# Changing a nanobody against a bacterial 2Fe-2S ferredoxin-type domain-containing protein

Target sequence: MPELFFVNENKRIDIGMGMNLREAAIDSEIDVYSNIFTKLFNCRGNGICGTCVVKIEAESIDPPNKIEEKKLKKKLMVDPSLRLACQLNVKNDMKIYTA

Starting nanobody, numbered sequentially like the target: QVQLVESGGGLVQPGGSLRLSCAASRSVSSFDYVGWYRQAPGKERESVASHLTGRAPYYADSVKGRFTISRDNAKNTVYLQMNSLKPEDTAVYYCTTFLYRVGSLSWGQGTQVTVSS

Folding the sequences together gives this model.
Amino acid sequence: MPELFFVNENKRIDIGMGMNLREAAIDSEIDVYSNIFTKLFNCRGNGICGTCVVKIEAESIDPPNKIEEKKLKKKLMVDPSLRLACQLNVKNDMKIYTA
Amino acid sequence: QVQLVESGGGLVQPGGSLRLSCAASRSVSSFDYVGWYRQAPGKERESVASHLTGRAPYYADSVKGRFTISRDNAKNTVYLQMNSLKPEDTAVYYCTTFLYRVGSLSWGQGTQVTVSS
């Protein structure tokens, strides 16, 4: 099972292959006072608001989708590891940072 | 395991030009992203120019029209042409690359650029 490591929260969770990153983080009882929880909770999960921006480190990650390209635009040109948590399905171990 | 080595920095007068080179240990045409960052003393590292494969190059507003990023596949090298240099361009310049299948940025050691009369 993939492991998610929320670096600033010092929290690790194991999740099912292919689960949505935003949903997994909210369901896992990550630190509800953390900045990353606030970003994920305020995101509606549809990619429209753009509030669930995180930095991802993983051995492999799919390229950004069209929603991510539109919402992240210049941010991707500055840091290509930025993603929208609501648009990312987990396929391997990941480290997650507040963007 | 990408190794990046910058060169071409130095001391130049305002209004002058420099061309920075970044030699890569693998073909530069294979990278999803190449870029140049800079860090002045006491400041955060900032993006200067970048190229995400398949798109137009990006430039920070402070360098737009003066700097040009390019790749030379035959030499496995990324370049930054810097024209009309200003004292505020003084910094250590870093080459960086990214591959989605690696999931993190690779960085060079940096090359110093000093713009001073």

All structures and effects here are computed predictions, judged at the binding interface rather than measured.

## Y33W+V102H

What is the verdict on Y33W+V102H?

Prediction: Beneficial, so this mutant becomes the running best. In CDR1, Trp33 keeps tyrosine's packing against target Met77 and Pro80 and its hydrogen bond to the Met77 backbone, but loses the bond to Val78. In CDR3, Val102 only grazed the target, whereas His102 and neighbouring Gly103 form backbone-to-backbone hydrogen bonds with target Glu59 and Ala58, respectively. That pairing may explain the gain, though neither change is tested alone.

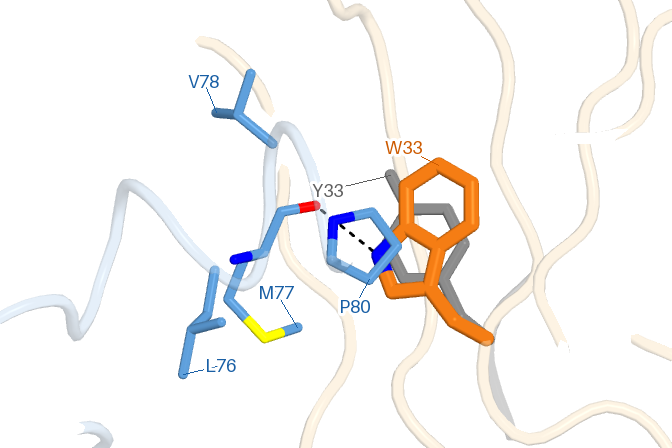
Y33W beside target Met77, Val78 and Pro80, with the old side chain gray, the new one orange and target residues blue. In every panel, a dashed line is a polar contact in that particular model; the text goes by what most predictions agree on, which may be fewer bonds.

## L52S+F98Q

Is L52S+F98Q enhancing, neutral or detrimental to affinity?

Prediction: Strongly detrimental. Leu52 in CDR2 rests against target Met77, and Phe98 in CDR3 against target Pro80 and Ser81. With both made polar, the nanobody finds no reliable placement, plausibly because two hydrophobic contacts disappear together.

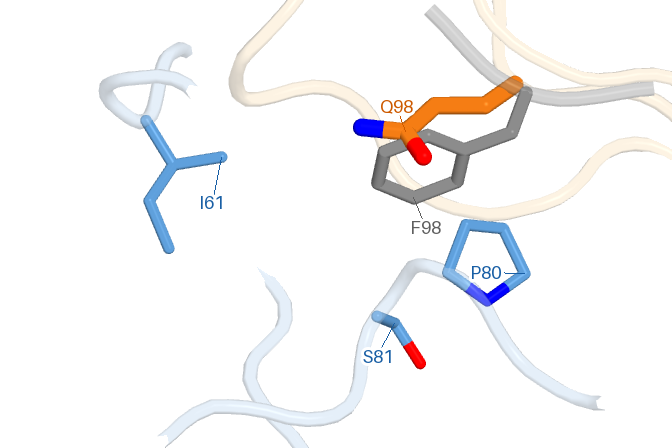
F98Q overlaid on the earlier pose, near target Pro80 and Ser81.

## W33N+Y100E

Suppose W33N+Y100E is introduced. What happens to binding?

Prediction: Binding falls sharply, and the modelled complex is uncertain. In the running best, Trp33 covers target Met77 and Pro80, while Tyr100 in CDR3 covers target Ile61, Pro63 and Pro64. A small amide and a charged carboxylate probably suit these nonpolar surfaces poorly.

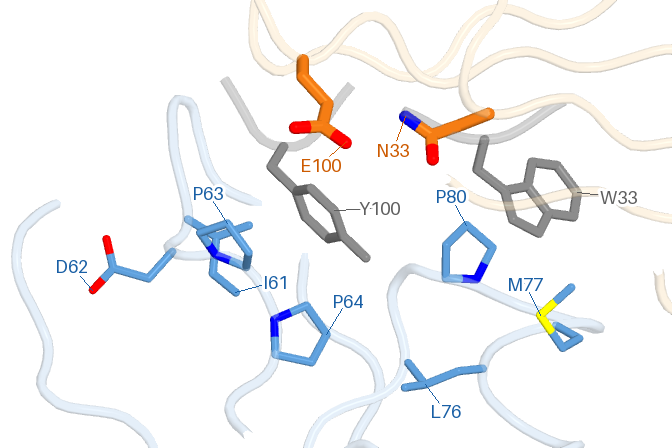
W33N+Y100E overlaid on the earlier pose, near target Ile61, Pro63, Pro64, Met77 and Pro80.

## Y100W+S104V

Does Y100W+S104V do anything to binding?

Prediction: Yes, it strengthens it, and the running best now includes both changes. Trp100 keeps the backbone pairing with target Ile61 and the packing against Ile61, Pro63 and Pro64, and its larger ring system also reaches Pro80. Val104 in CDR3 touches target Glu57, as serine did. Aromatic faces fit well against proline rings, but valine's preference for extended backbone could also contribute.

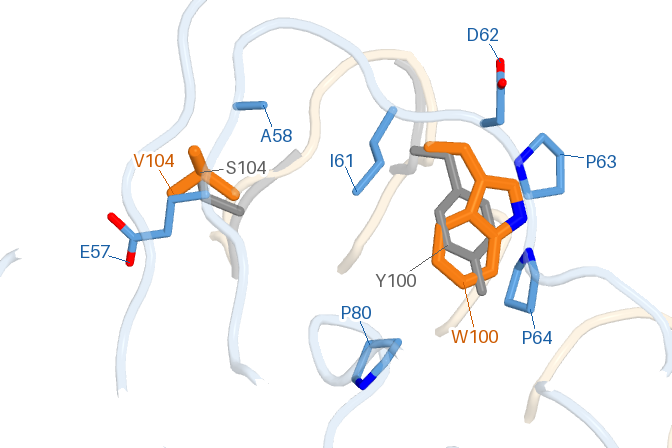
Y100W+S104V beside target Glu57, Ile61, Pro63, Pro64 and Pro80.

## S50P+R101K

Does S50P+R101K reduce binding?

Prediction: Yes, severely, leaving no dependable binding arrangement. Ser50 in CDR2 hydrogen-bonds to the backbone of target Met77, while Arg101 in CDR3 only skims target Glu59 and Ser60. Proline is the likelier cause, since it removes the hydroxyl and constrains the backbone, whereas lysine preserves the charge.

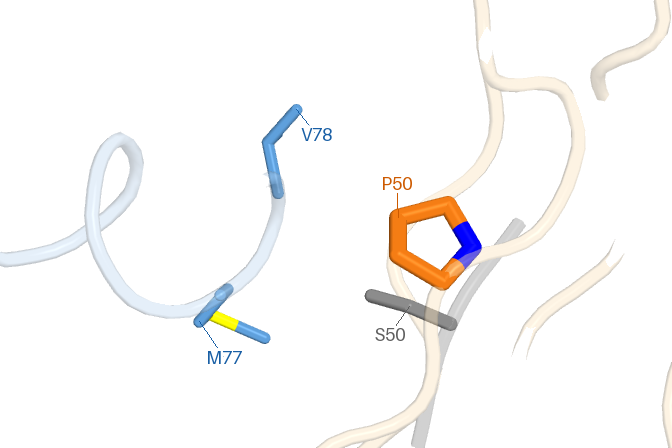
S50P beside target Met77 and Val78.

## G103A

True or false: G103A would outperform the running best.

Prediction: True, and it becomes the new running best. Ala103 retains the backbone pairing with target Ala58 and adds packing against target Ser60 and Ile61. The bond from binder His102 to target Glu59, absent from the preceding best model, returns. The methyl group seems to fill a small space and may steady the loop.

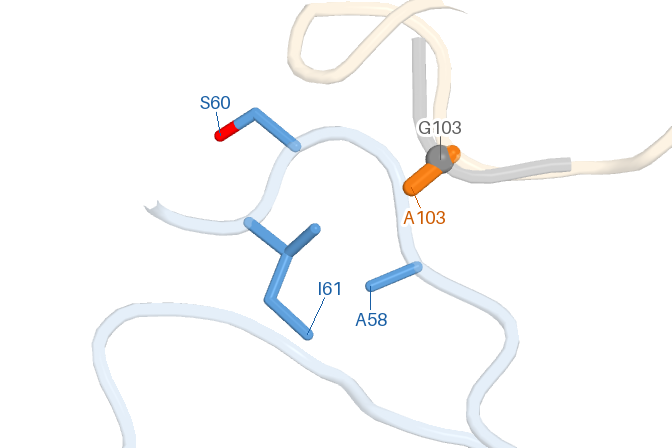
G103A beside target Ala58, Ser60 and Ile61.

## Y58F

What is the verdict on Y58F?

Prediction: Roughly neutral, so Tyr58 stays. Either ring at this CDR2 position lies against Lys74, Met77 and Val78 in the target's helical region, suggesting that the hydroxyl adds little.

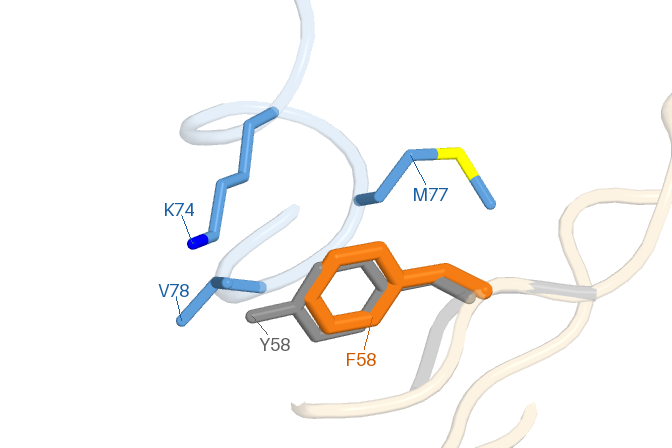
Y58F beside target Lys74, Met77 and Val78.

## R55K+W100V

How would you classify the effect of R55K+W100V on affinity?

Prediction: Strongly detrimental. Arg55 in CDR2 forms a salt bridge with target Glu69, which the shorter lysine scarcely reaches. Val100 keeps the backbone bond to target Ile61 but loses the packing against Ile61 and all three prolines. Either loss could matter.

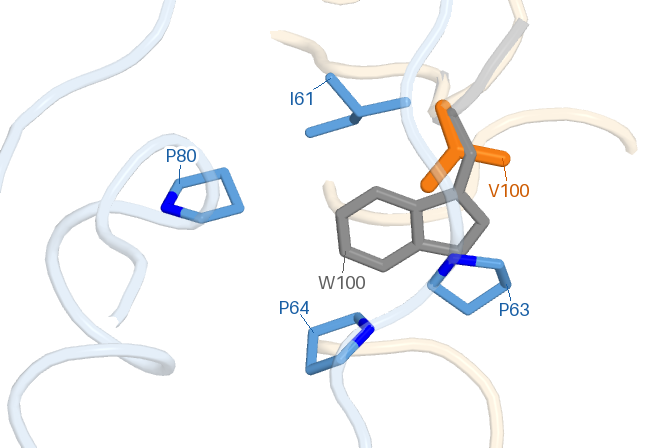
W100V beside target Ile61, Pro63, Pro64 and Pro80.

## W100L+V104H

What happens to binding with W100L+V104H?

Prediction: Binding decreases. Leu100 keeps the backbone bond and touches target Ile61 and Pro63, but misses Pro64 and Pro80. His104 still contacts target Glu57, while binder Ala103 loses target Ser60. Leucine may be too small for this patch, although histidine could share responsibility.

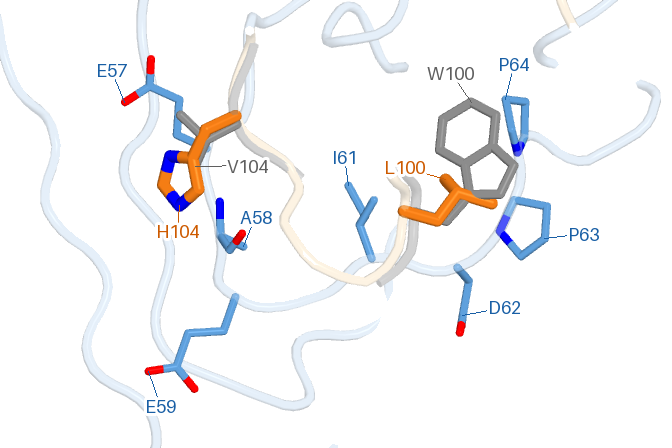
W100L+V104H beside target Glu57, Ile61, Pro63 and Pro64.

## L52M

Does L52M affect binding at all?

Prediction: Not really, and Leu52 is retained. Methionine leans on target Met77 just as leucine does, so either medium-sized nonpolar side chain appears adequate.

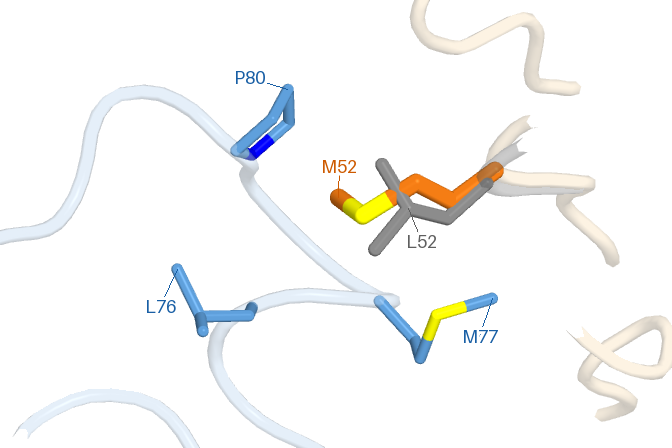
L52M beside target Leu76, Met77 and Pro80.

## A103N

Does A103N weaken binding?

Prediction: Yes, greatly. Asn103 bonds to the backbone of target Ile56 and still touches Ile61, but gives up the Ala58 pairing and the Ser60 contact. Binder His102 and Val104 also lose target Glu59 and Glu57, respectively. The larger side chain apparently displaces this stretch of CDR3, and one new hydrogen bond does not compensate.

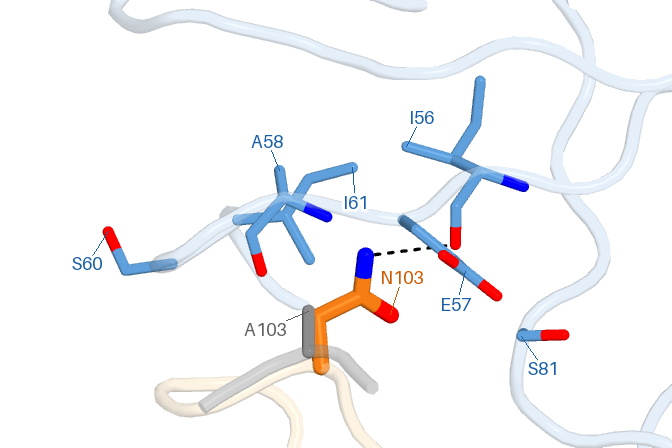
A103N beside target Ile56, Ala58, Ser60 and Ile61.

## V104L+L105Y

True or false: V104L+L105Y would bind better than the running best.

Prediction: False, it would do far worse. Leu104 still touches target Glu57. Tyr105 in CDR3 keeps leucine's contact with target Pro80, adding Ser81 and a hydrogen bond to Asp79. However, binder His102 loses its bond to target Glu59, and Ala103 loses target Ser60. The extra bulk may shift the loop, though which change is responsible is unclear.

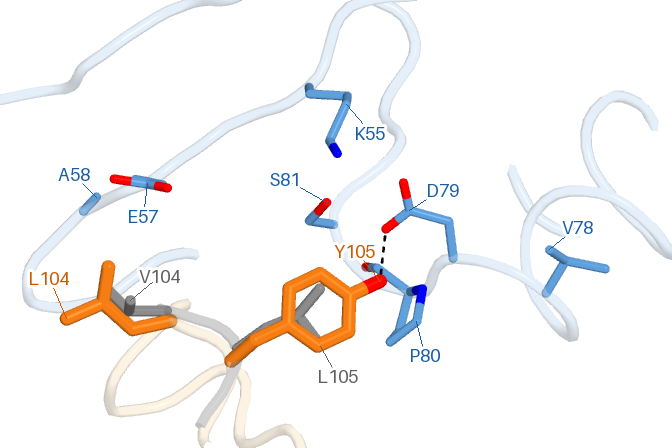
V104L+L105Y beside target Glu57, Asp79, Pro80 and Ser81.

## F98Y+A103I

What is the verdict on F98Y+A103I?

Prediction: Strongly detrimental. Tyr98 preserves the packing against target Pro80 and Ser81. Ile103 touches target Ala58 but loses the backbone pairing with it, along with the Ser60 and Ile61 contacts. Binder His102 and Val104 lose their partners, and Trp100 trades packing against target Pro80 for a hydrogen bond to its backbone. The resemblance to A103N suggests crowding at 103, without clearing Tyr98.

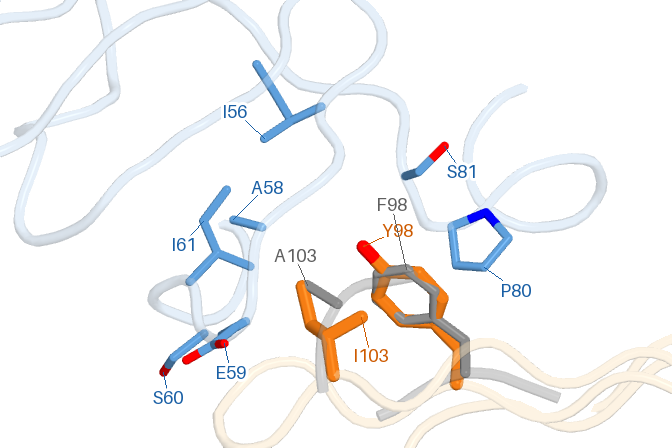
F98Y+A103I beside target Ala58, Ser60, Ile61, Pro80 and Ser81.

## F98W+W100I

Is F98W+W100I enhancing, neutral or detrimental?

Prediction: Strongly detrimental, with no convincing complex. Phe98 and Trp100 both meet target Pro80 in the running best. Tryptophan may be too bulky at 98, while isoleucine at 100 probably covers less of the proline-rich surface.

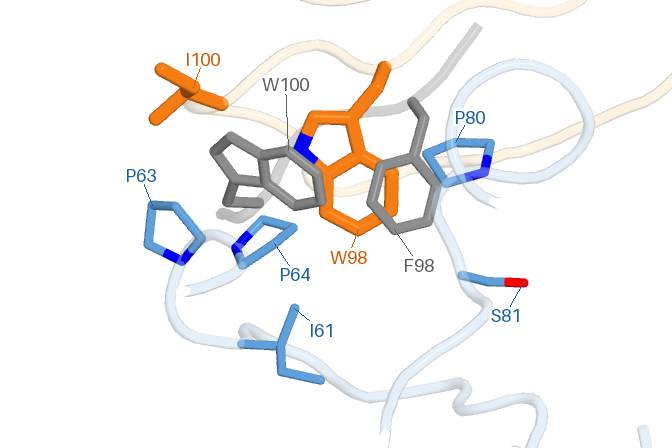
F98W+W100I overlaid on the earlier pose, near target Ile61, Pro63, Pro64 and Pro80.

## R101F

Suppose R101F is introduced. What happens to binding?

Prediction: Binding stays about the same, so Arg101 remains. Both side chains only brush target Glu59 and Ser60. The positive charge seems to contribute little, despite the nearby glutamate.

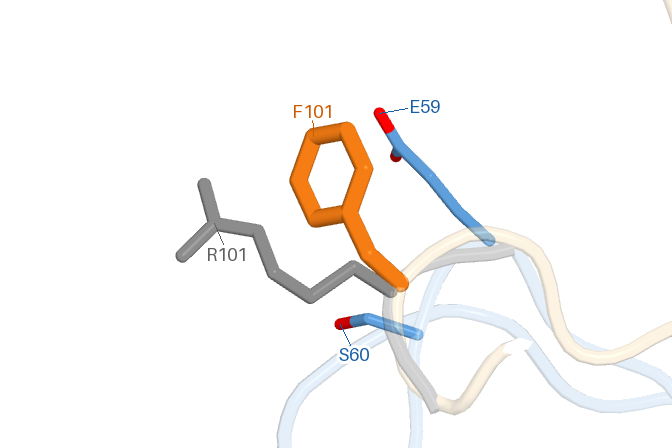
R101F near target Glu59 and Ser60.

## S50L+R55G

Does S50L+R55G do anything to binding?

Prediction: Yes, it weakens it greatly, and the model yields no trustworthy orientation. Leu50 is bulkier than serine and has no hydroxyl to offer the backbone of target Met77. Gly55 cannot form the salt bridge with target Glu69. Their separate effects are unknown.

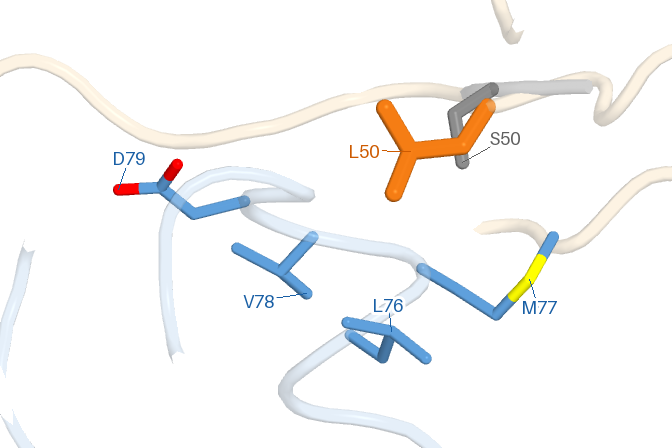
S50L overlaid on the earlier pose, near target Met77 and Val78.

## F98I

Does F98I reduce binding?

Prediction: Yes, sharply. Ile98 keeps target Pro80 but loses Ser81, and binder Ala103 loses target Ser60. Being hydrophobic is apparently not enough here, and phenylalanine's flat shape may also support the neighbouring loop.

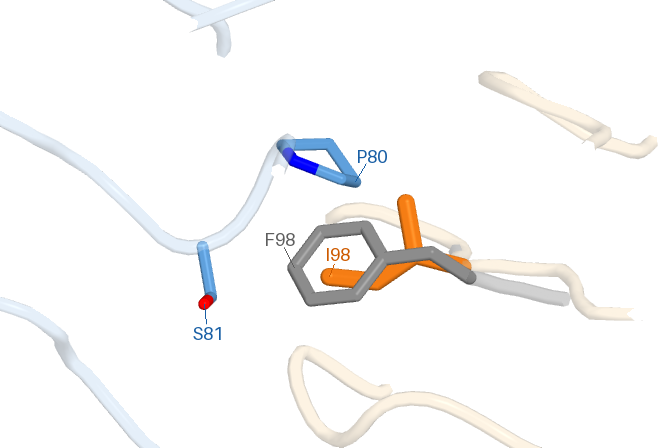
F98I beside target Pro80 and Ser81.

## F98R

True or false: F98R would outperform the running best.

Prediction: False, it would fall far short, with no credible docking position. A flexible, charged side chain is probably a poor substitute for the phenyl ring against target Pro80 and Ser81.

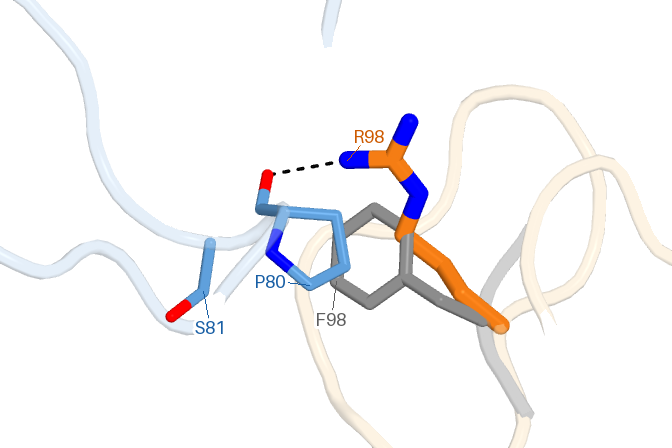
F98R beside target Pro80 and Ser81.

## Y58P

What is the verdict on Y58P?

Prediction: Strongly detrimental. Binder Pro58 keeps target Met77 but loses Lys74 and Val78. Binder Arg55 gains a contact with Met77, while His102 loses its bond to target Glu59 and Ala103 loses target Ser60. Since phenylalanine is tolerated here, the likely causes are the missing aromatic ring and proline's backbone constraint.

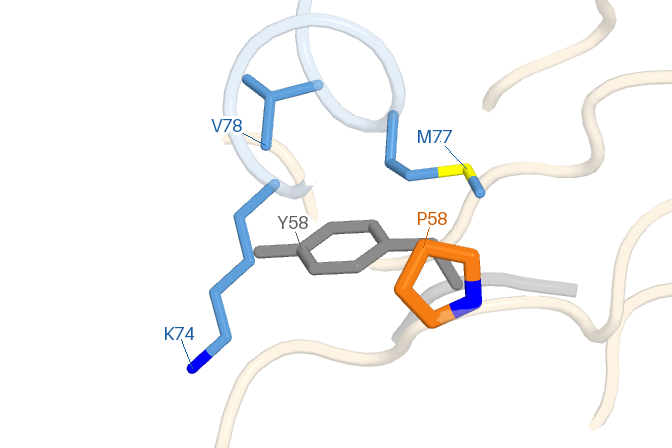
Y58P beside target Lys74, Met77 and Val78.

## The overall best design

The best design carries Y33W+Y100W+V102H+G103A+S104V. It is predicted to bind far better than the starting nanobody, with moderate confidence in the modelled interface.

Final sequence: QVQLVESGGGLVQPGGSLRLSCAASRSVSSFDWVGWYRQAPGKERESVASHLTGRAPYYADSVKGRFTISRDNAKNTVYLQMNSLKPEDTAVYYCTTFLWRHAVLSWGQGTQVTVSS

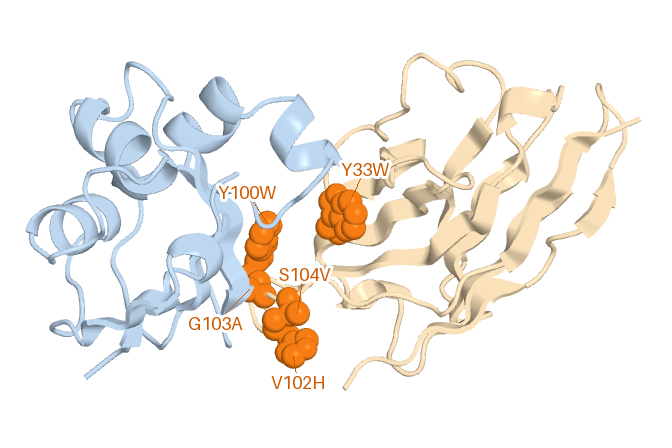
The final complex, with the target pale blue, the binder pale orange and side chains that differ from the start as orange spheres.

## What this target wants from a binder

The predictions favor aromatic cover for the target's proline-rich loops. Binder Trp100 spans target Ile61, Pro63, Pro64 and Pro80, and Phe98 meets Pro80 and Ser81, with Trp33 and Leu105 also against Pro80. Every mutant replacing Phe98 or Trp100 fares worse, though most carry a second change.

They also favor close backbone pairing along CDR3, from binder positions 100, 102 and 103 to target Ile61, Glu59 and Ala58, respectively. Alanine suits 103 best among the residues tried, and Val104 lies against target Glu57. Position 101 accepts either arginine or phenylalanine.

At the target's helical region, the models favor an aromatic at binder position 58 and leucine or methionine at 52. Binder Trp33 and Ser50 bond to the backbone of target Met77, and Arg55 pairs with target Glu69, although none is tested alone. Framework Tyr37 and Ser47 contact target Val78 and are never varied.

The predictions argue against side chains larger than alanine at 103, smaller or charged replacements for the aromatics at 98 and 100, proline at 58, and new contacts gained at the cost of the CDR3 backbone pairing.